Side-chain chemistry of a nanobody against a YCII-related protein

How can a binder grip a surface where greasy side chains, exposed backbone and charged groups lie side by side? Burying nonpolar atoms is favorable, but polar groups stripped of water need new partners. A site made of helix and loops on a bacterial YCII-related domain-containing protein poses this problem for a 122-residue nanobody. Every structure and effect described here comes from computational prediction, not from measurement.

Target sequence: MANYVLIYNDGKLPKTDAENEVIMAAWVKWFGDIGAALIDAGNPFGKSTAVATDGTVQAGAPSGLTGYTILSADSLDAATAWAKNCPHLSSGGIVEVYETLQVM

Starting binder sequence: EVQLVESGGGLVQPGGSLTLSCAASGFIDGILLVAWYRQAPGKKRELVAGIIFGRIKYYADSVKGRFTISRDNAKNSVYLQMNSLRAEDTAVYYCAALRKNPDGKSFFKFYWGQGTLVTVSS

The predicted pose of the binder on its target:
Amino acid sequence: MANYVLIYNDGKLPKTDAENEVIMAAWVKWFGDIGAALIDAGNPFGKSTAVATDGTVQAGAPSGLTGYTILSADSLDAATAWAKNCPHLSSGGIVEVYETLQVM
Amino acid sequence: EVQLVESGGGLVQPGGSLTLSCAASGFIDGILLVAWYRQAPGKKRELVAGIIFGRIKYYADSVKGRFTISRDNAKNSVYLQMNSLRAEDTAVYYCAALRKNPDGKSFFKFYWGQGTLVTVSS
Repeated sequence: MANYVLIYNDGKLPKTDAENEVIMAAWVKWFGDIGAALIDAGNPFGKSTAVATDGTVQAGAPSGLTGYTILSADSLDAATAWAKNCPHLSSGGIVEVYETLQVM
Repeated sequence: EVQLVESGGGLVQPGGSLTLSCAASGFIDGILLVAWYRQAPGKKRELVAGIIFGRIKYYADSVKGRFTISRDNAKNSVYLQMNSLRAEDTAVYYCAALRKNPDGKSFFKFYWGQGTLVTVSS
């Protein structure tokens, strides 16, 4: 059992209020399916910067990540199975899945 | 906070019926999902039925046609009518709500009741 971070990239915004309602209902249903395993439903990301080792600041992170969700799962395969049903994919987005390691 | 209190569980014979009730109190604005989950011994908690945005109903395939979820907005209550009960329906049933978090960095939060036991046995 570990926590997994789902990281979002790309994806298209809904064009109409009706389309947005359908997409939001899909997110709510997906969170409902995850249920008690949902640690943090997450947020879309806003503005970003990147800081290099010499302290230089770049506006806009080059990775272009757009949001996250955190869930618990028995394995990376189990977390990936959840990700396969994520509504972000239906919006043309990419979902990356990362195991978190407990560090003392 | 949202408080959820389940009632209506008990012992019933196969083929019988029960109605579960869930009363909600506290800050109930912003509820996106109200649902019933169940957890059988040794199994993970699973979504049984839910109402999204107060109007879109969902049922797990295993209960479709036998269970009905309904809501009484005046009483802030959610009901699960369970008909044609089977031994496989034996579980602790939980009422849950997924709510938009007004103050937090977590944007949605689950609230869980303490559960009510349903036993289907001869």

Each candidate is built from and compared with the reference, the best design so far, which is initially the starting binder. Mutations always belong to the binder, whose three variable loops are CDR1, CDR2 and CDR3.

Problem 1. Binder Leu32, in CDR1, rests against Val28 on the target helix. Is predicted binding preserved, improved or reduced following p.Leu32Val?

Solution. Improved, and this candidate becomes the reference. Valine still meets target Val28, while binder Leu47 loses its contact with target Lys29. The shorter side chain may fit more comfortably, though the contacts alone do not explain the gain.

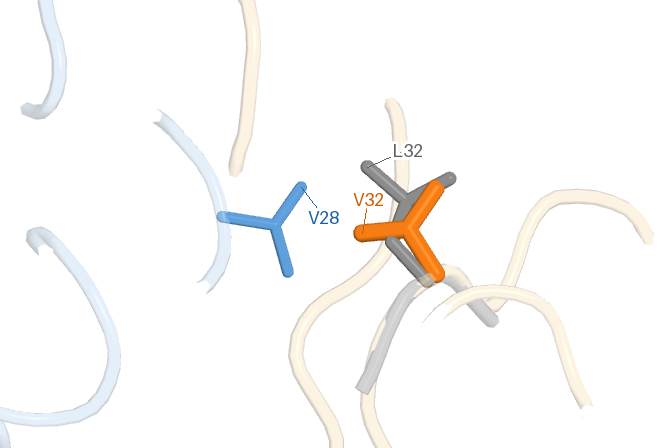
The p.Leu32Val mutation beside target Val28, with the old side chain gray, the new one orange and the target blue. Each close-up shows one of several predicted models, with close polar atoms joined by dashes; the text counts only contacts that most of the models share.

Problem 2. Ile52 in CDR2 touches target Ala25, Val28 and Lys29, and Phe110 in CDR3 covers target Phe31, Gly35 and Leu38. What consequence do p.Ile52Trp and p.Phe110His have for modelled binding?

Solution. It becomes far weaker, and the binder cannot be placed reliably on the target. Tryptophan may crowd the helix and histidine may be too polar for its patch, but their effects cannot be separated.

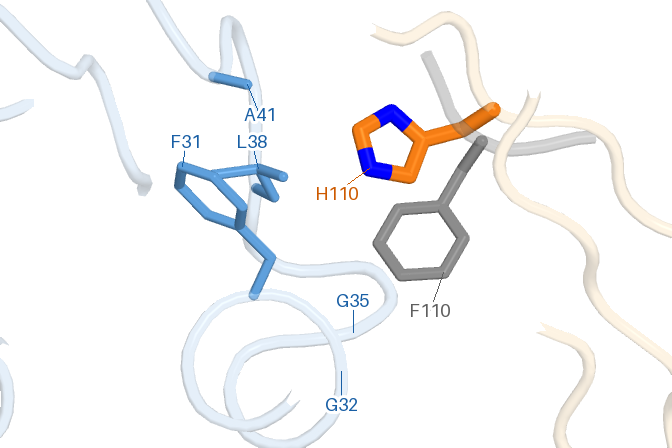
The p.Phe110His mutation, overlaid on the reference pose, with target Phe31, Gly32, Gly35, Leu38 and Ala41.

Problem 3. In CDR2, Phe53 lies across target Met24, Ala25 and Val28, and Arg55 forms a salt bridge with target Glu21. Can you tell whether or not p.Phe53Val with p.Arg55Ile makes a weaker binder in prediction?

Solution. Yes, a weaker predicted binder. Val53 reaches only target Ala25, and Ile55 has no lasting partner. Binder Phe107 gains contact with target Pro44, while binder Ser106 loses a hydrogen bond to target Ala41. Reduced helix coverage and the missing charge pair could both contribute.

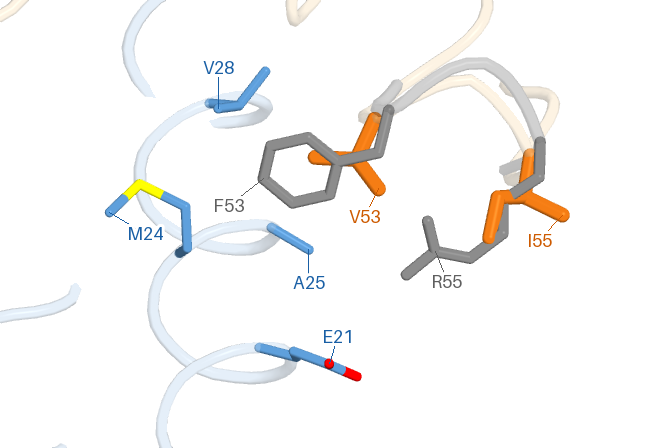
The p.Phe53Val and p.Arg55Ile mutations with target Glu21, Met24, Ala25 and Val28.

Problem 4. Tyr58 in CDR2 leans on target Lys29, and binder Phe110 sits on target Phe31, Gly35 and Leu38. Tighter or looser predicted binding after p.Tyr58Asn and p.Phe110Pro?

Solution. Much looser, with no trustworthy arrangement of the complex. Proline removes both an aromatic ring and a backbone NH, so it may cost packing and distort CDR3, although the asparagine could share responsibility.

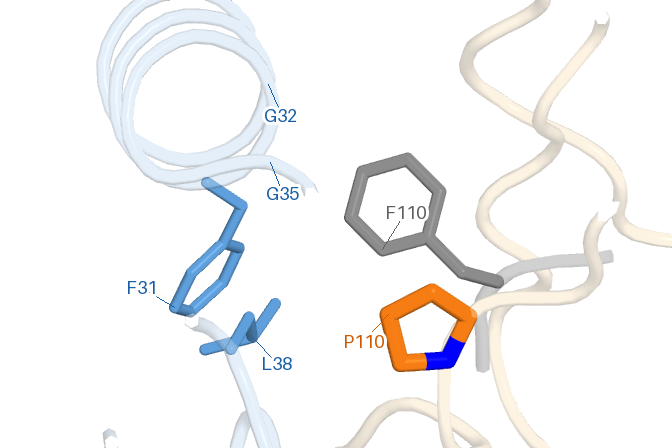
The p.Phe110Pro mutation with target Phe31, Gly32, Gly35 and Leu38.

Problem 5. Binder Val32 touches target Val28, while Ser106 in CDR3 hydrogen-bonds to target Asp40 and the backbone of Ala41 and Gly42. Is computed binding preserved, improved or reduced following p.Val32Ile and p.Ser106Gln?

Solution. Greatly reduced. Ile32 only grazes target Val28, and Gln106 rests on target Asn43 without serine's bonds. Binder Lys105 and Phe107 lose their backbone hydrogen bonds to that target loop. New contacts from binder Tyr37 and Leu47 apparently fail to offset these disturbances.

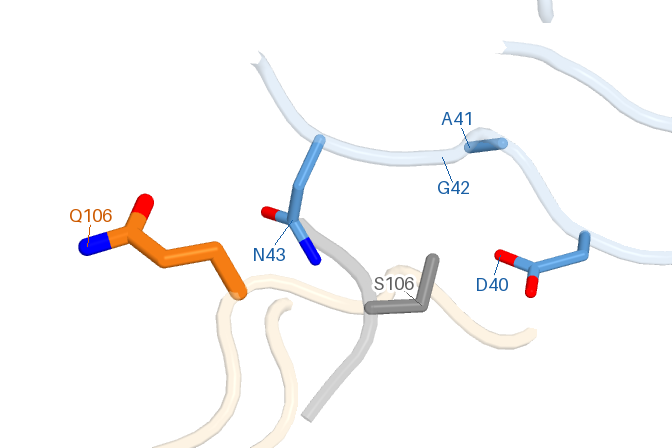
The p.Ser106Gln mutation with target Asp40, Ala41, Gly42 and Asn43.

Problem 6. Binder Tyr58 contacts target Lys29, and Phe108 in CDR3 contacts target Met24, Phe31 and Ala41. What do p.Tyr58Lys and p.Phe108Val do to predicted binding?

Solution. It becomes much weaker. Lys58 still touches target Lys29, bringing two positive charges together, and Val108 makes no consistent contact. Hydrogen bonds from binder Lys105 and Ser106 to target Asn43, Asp40 and Ala41 also disappear. Valine is probably too short here, and the cost of the repulsion is uncertain.

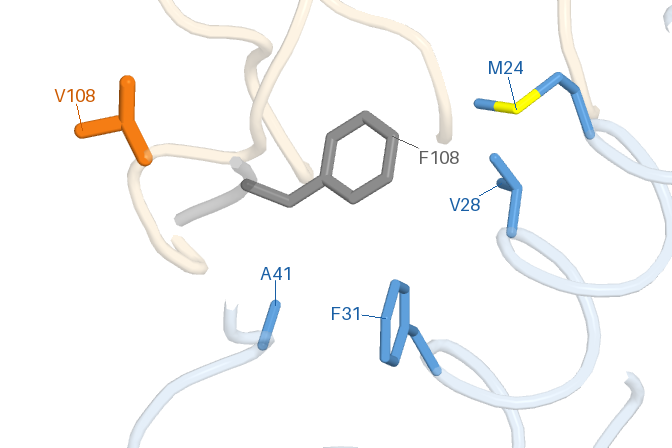
The p.Phe108Val mutation with target Met24, Val28, Phe31 and Ala41.

Problem 7. Binder Tyr58 again starts against target Lys29, and binder Phe110 against target Phe31, Gly35 and Leu38. Would you say that p.Tyr58Leu with p.Phe110Trp weakens modelled binding, or not?

Solution. Yes, and by a wide margin. Leu58 scarcely reaches target Lys29. Trp110 touches target Gly32 and Gly35 and hydrogen-bonds to the latter's backbone, but leaves Phe31 and Leu38. Binder Lys105 and Ser106 lose hydrogen bonds too, suggesting that the larger ring may shift CDR3.

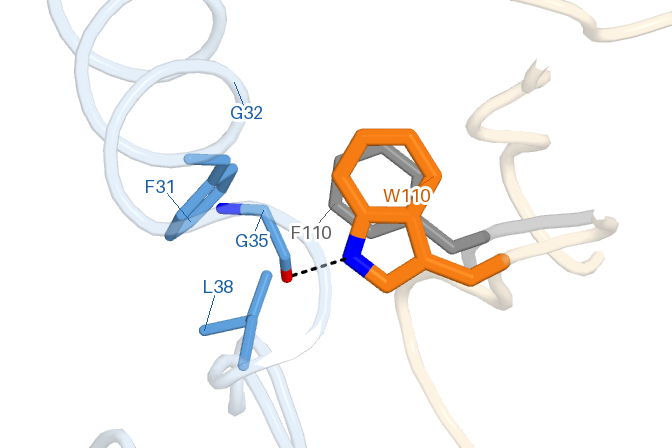
The p.Phe110Trp mutation with target Phe31, Gly32, Gly35 and Leu38.

Problem 8. In CDR3, the backbone of Lys105 hydrogen-bonds to target Asn43, and Phe108 meets target Met24, Phe31 and Ala41. Tighter or looser computed binding after p.Lys105Pro and p.Phe108Leu?

Solution. Tighter, and both mutations enter the reference. Pro105 keeps the backbone bond, and Leu108 touches only target Phe31. Binder Phe107 now also lies against target Phe31, Gly42 and Asn43, though its backbone bond to Asn43 goes. Leucine may give its neighbor room, or proline may steady the loop.

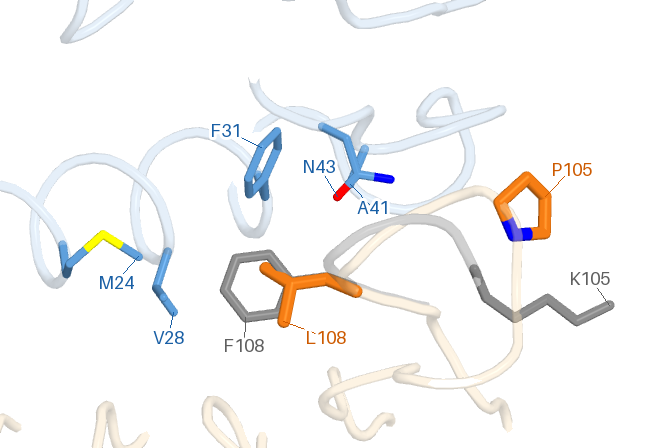
The p.Phe108Leu and p.Lys105Pro mutations with target Met24, Val28, Phe31, Ala41 and Asn43.

Problem 9. Binder Leu108 now presses on the ring of target Phe31. Is predicted binding preserved, improved or reduced following p.Leu108His?

Solution. Sharply reduced. His108 touches target Ala41 instead. Binder Phe107 loses target Phe31 and its backbone bond with Gly42, and binder Pro105 loses its bond to target Asn43. This single mutation isolates position 108, where a polar ring probably suits the nonpolar surroundings poorly and unsettles the loop.

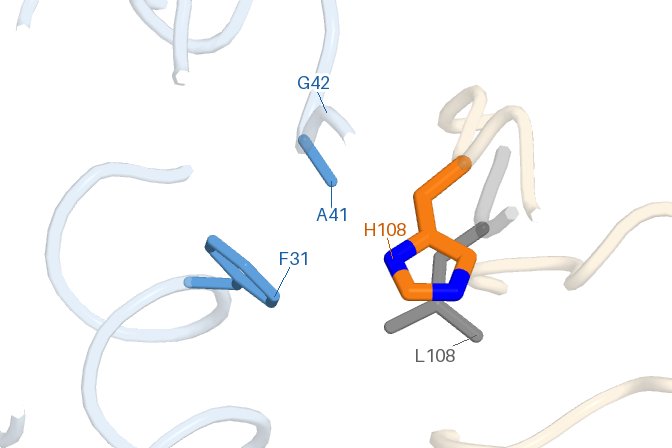
The p.Leu108His mutation with target Phe31, Ala41 and Gly42.

Problem 10. Binder Ile52 lies on target Ala25, Val28 and Lys29, and binder Phe110 on target Phe31, Gly35 and Leu38. What consequence do p.Ile52Asp and p.Phe110Gln have for expected binding?

Solution. It becomes far weaker, and no dependable binding geometry emerges. Both mutations put polar groups against largely nonpolar surface, where they would likely shed water without finding replacement partners.

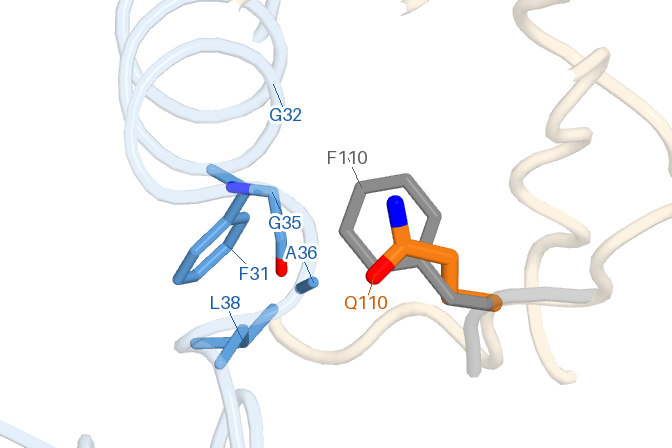
The p.Phe110Gln mutation, overlaid on the reference pose, with target Phe31, Gly32, Gly35, Ala36 and Leu38.

Problem 11. Binder Tyr58 touches target Lys29, and binder Ser106 hydrogen-bonds to target Asp40, Ala41 and Gly42. Can you tell whether or not p.Tyr58Asp with p.Ser106Glu gives a weaker predicted binder?

Solution. Not weaker, just about equivalent, so the reference stays. Asp58 forms a salt bridge with target Lys29 but sits near the like-charged target Asp33. Glu106 only brushes target Asp40, and CDR3 loses backbone bonds to target Gly42 and Asn43. The new salt bridge may offset these losses, so neither mutation is shown to be neutral alone.

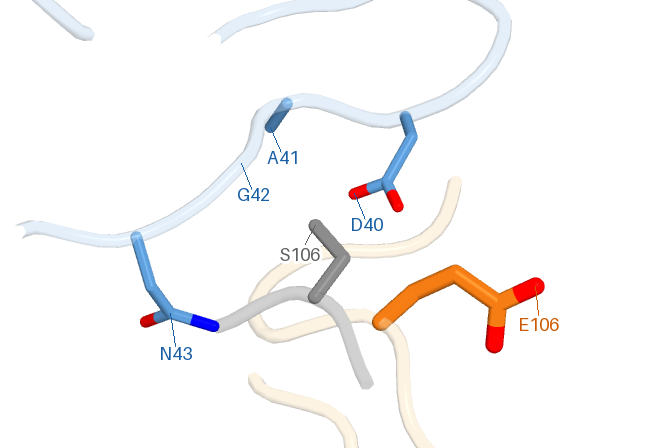
The p.Ser106Glu mutation with target Asp40, Ala41, Gly42 and Asn43.

Problem 12. Binder Pro105 bonds through its backbone to target Asn43. Binder Phe107 touches target Phe31, Ala41, Gly42 and Asn43, pairing backbones with Gly42. Tighter or looser modelled binding after p.Pro105Lys and p.Phe107Trp?

Solution. Tighter, and this candidate becomes the reference. The restored Lys105 keeps the backbone bond. Trp107 spans target Met24, Trp27 and Phe31 while its backbone bonds to target Gly42 and Asn43. The broad indole plausibly buries more of the helix, although its contribution is not isolated from that of lysine.

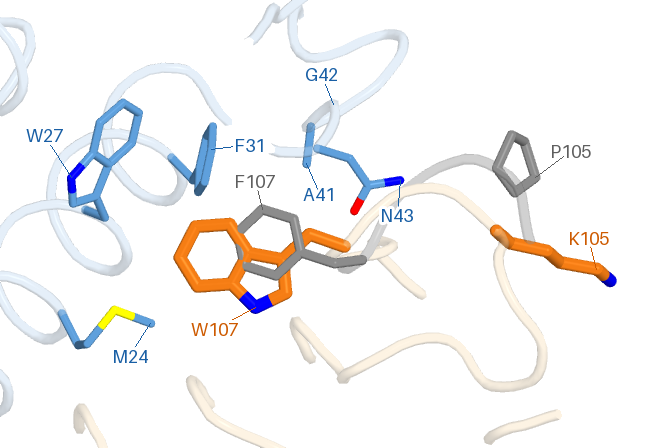
The p.Phe107Trp and p.Pro105Lys mutations with target Met24, Trp27, Phe31, Ala41, Gly42 and Asn43.

Problem 13. Binder Ile52 and Phe53 together cover target Met24, Ala25, Val28 and Lys29. Is expected binding preserved, improved or reduced following p.Ile52Met and p.Phe53Thr?

Solution. Severely reduced, and the binder's position becomes too uncertain to assign contacts. Trading a branched side chain for a flexible one, and a ring for a small polar group, may undo the fit of CDR2 against the helix.

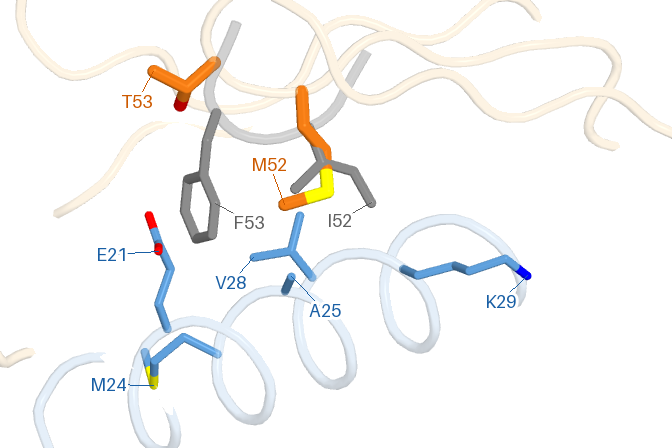
The p.Ile52Met and p.Phe53Thr mutations, overlaid on the reference pose, with target Glu21, Met24, Ala25, Val28 and Lys29.

Problem 14. Binder Val32 meets target Val28, and Leu98 in CDR3 meets target Phe31. How do p.Val32Met and p.Leu98Asn affect computed binding?

Solution. It becomes much weaker. Met32 retains contact with target Val28, but Asn98 leaves target Phe31 and only skims Val28. Binder Tyr37 gains contact with target Gly32. Lost nonpolar cover on target Phe31 is a likely cause, though the longer methionine may also matter.

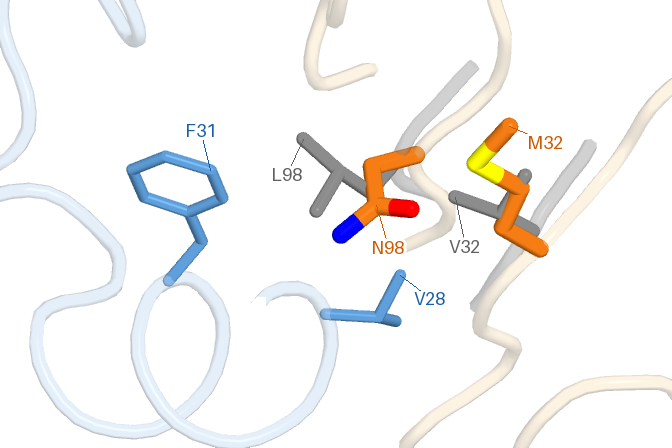
The p.Val32Met and p.Leu98Asn mutations with target Val28 and Phe31.

Problem 15. Binder Ile28, in CDR1, has no persistent target contact, and binder Lys105 bonds through its backbone to target Asn43. Would you say that p.Ile28Thr with p.Lys105Ser weakens predicted binding, or not?

Solution. Not weaker, roughly equal, and neither mutation is kept. Thr28 likewise finds no stable partner, and Ser105 only lightly meets target Asn43 and Tyr68. Binder Ser106 trades packing against target Gly42 for hydrogen bonds to the backbone of target Ala41 and Gly42, which may compensate.

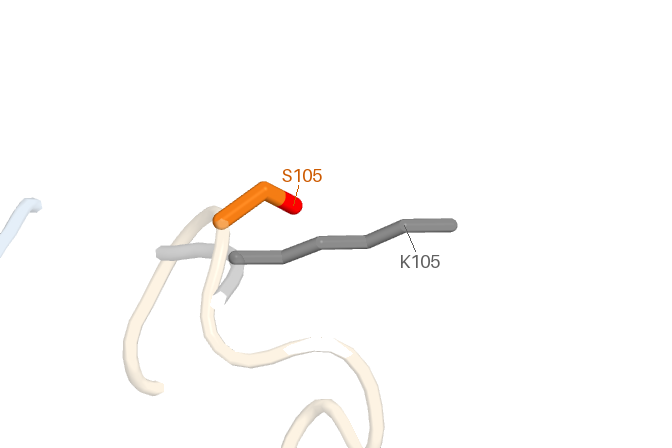
The p.Lys105Ser mutation, with no target residue near enough to be drawn.

Problem 16. Binder Phe53 covers target Met24, Ala25 and Val28, and binder Tyr58 adjoins target Lys29. Tighter or looser predicted binding after p.Phe53Leu and p.Tyr58Lys?

Solution. Neither, really, and the reference stands. Leu53 keeps target Met24 and Ala25, perhaps preserving enough nonpolar contact. Lys58 lies against the like-charged target Lys29 but also forms a salt bridge with target Asp33, so attraction may balance repulsion.

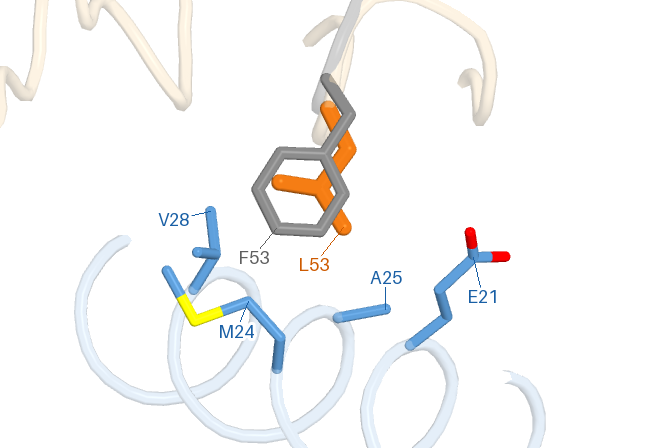
The p.Phe53Leu mutation with target Glu21, Met24, Ala25 and Val28.

Problem 17. Binder Leu108 rests on target Phe31. What consequence does p.Leu108Met have for modelled binding?

Solution. Essentially none, so leucine stays. Met108 touches target Val28 as well as Phe31, binder Arg45 reaches target Ala36, and binder Ser106 gains bonds to the backbone of target Ala41 and Gly42. Another nonpolar side chain of similar size seems to serve equally well, and extra contacts need not raise predicted affinity.

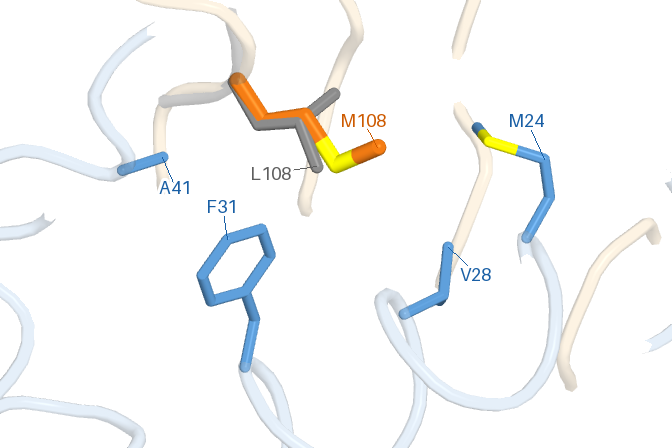
The p.Leu108Met mutation with target Met24, Val28, Phe31 and Ala41.

The best design overall is the candidate from Problem 12, which differs from the start by p.Leu32Val, p.Phe107Trp and p.Phe108Leu. It is predicted to bind far better than the starting binder, and its interface is modelled with confidence.

Final binder sequence: EVQLVESGGGLVQPGGSLTLSCAASGFIDGIVLVAWYRQAPGKKRELVAGIIFGRIKYYADSVKGRFTISRDNAKNSVYLQMNSLRAEDTAVYYCAALRKNPDGKSWLKFYWGQGTLVTVSS

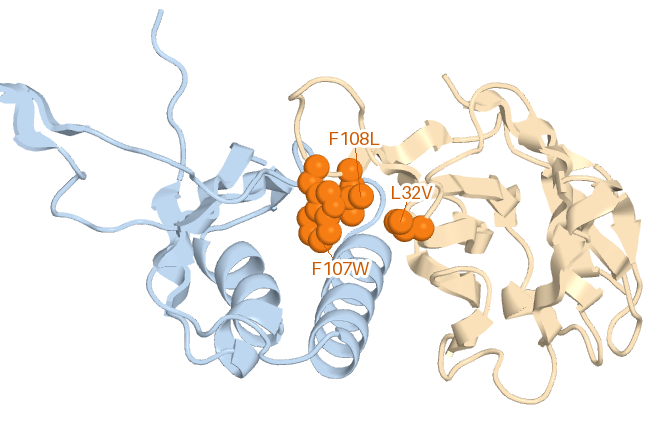
The whole final complex, with the target pale blue, the binder pale orange and the side chains that differ from the start as orange spheres.

The predictions favor well-fitted nonpolar cover over the target helix, especially around Phe31. The binder supplies it with leucine at 98, tryptophan at 107, leucine or methionine at 108 and phenylalanine at 110. Around target Val28, they favor a compact valine at binder position 32, isoleucine at 52 and a sizeable nonpolar residue such as phenylalanine or leucine at 53. Only positions 32 and 108 are varied alone, so the other preferences are less certain.

Polar contacts border this core. The binder backbone at 105 and 107 bonds to the target loop at Gly42 and Asn43, with a small serine fitting between them at 106. Binder Arg55 and Lys44 pair with target Glu21 and Asp74, respectively, and framework Tyr37 and Trp112, which are never varied, lie on target Gly35. Binder positions 58 and 105 accept different side chains in some combinations. The predictions argue against polar groups at 52, 53, 98, 108 or 110, against side chains as short as valine at 53 or 108, and against proline or the extra bulk of tryptophan at 110.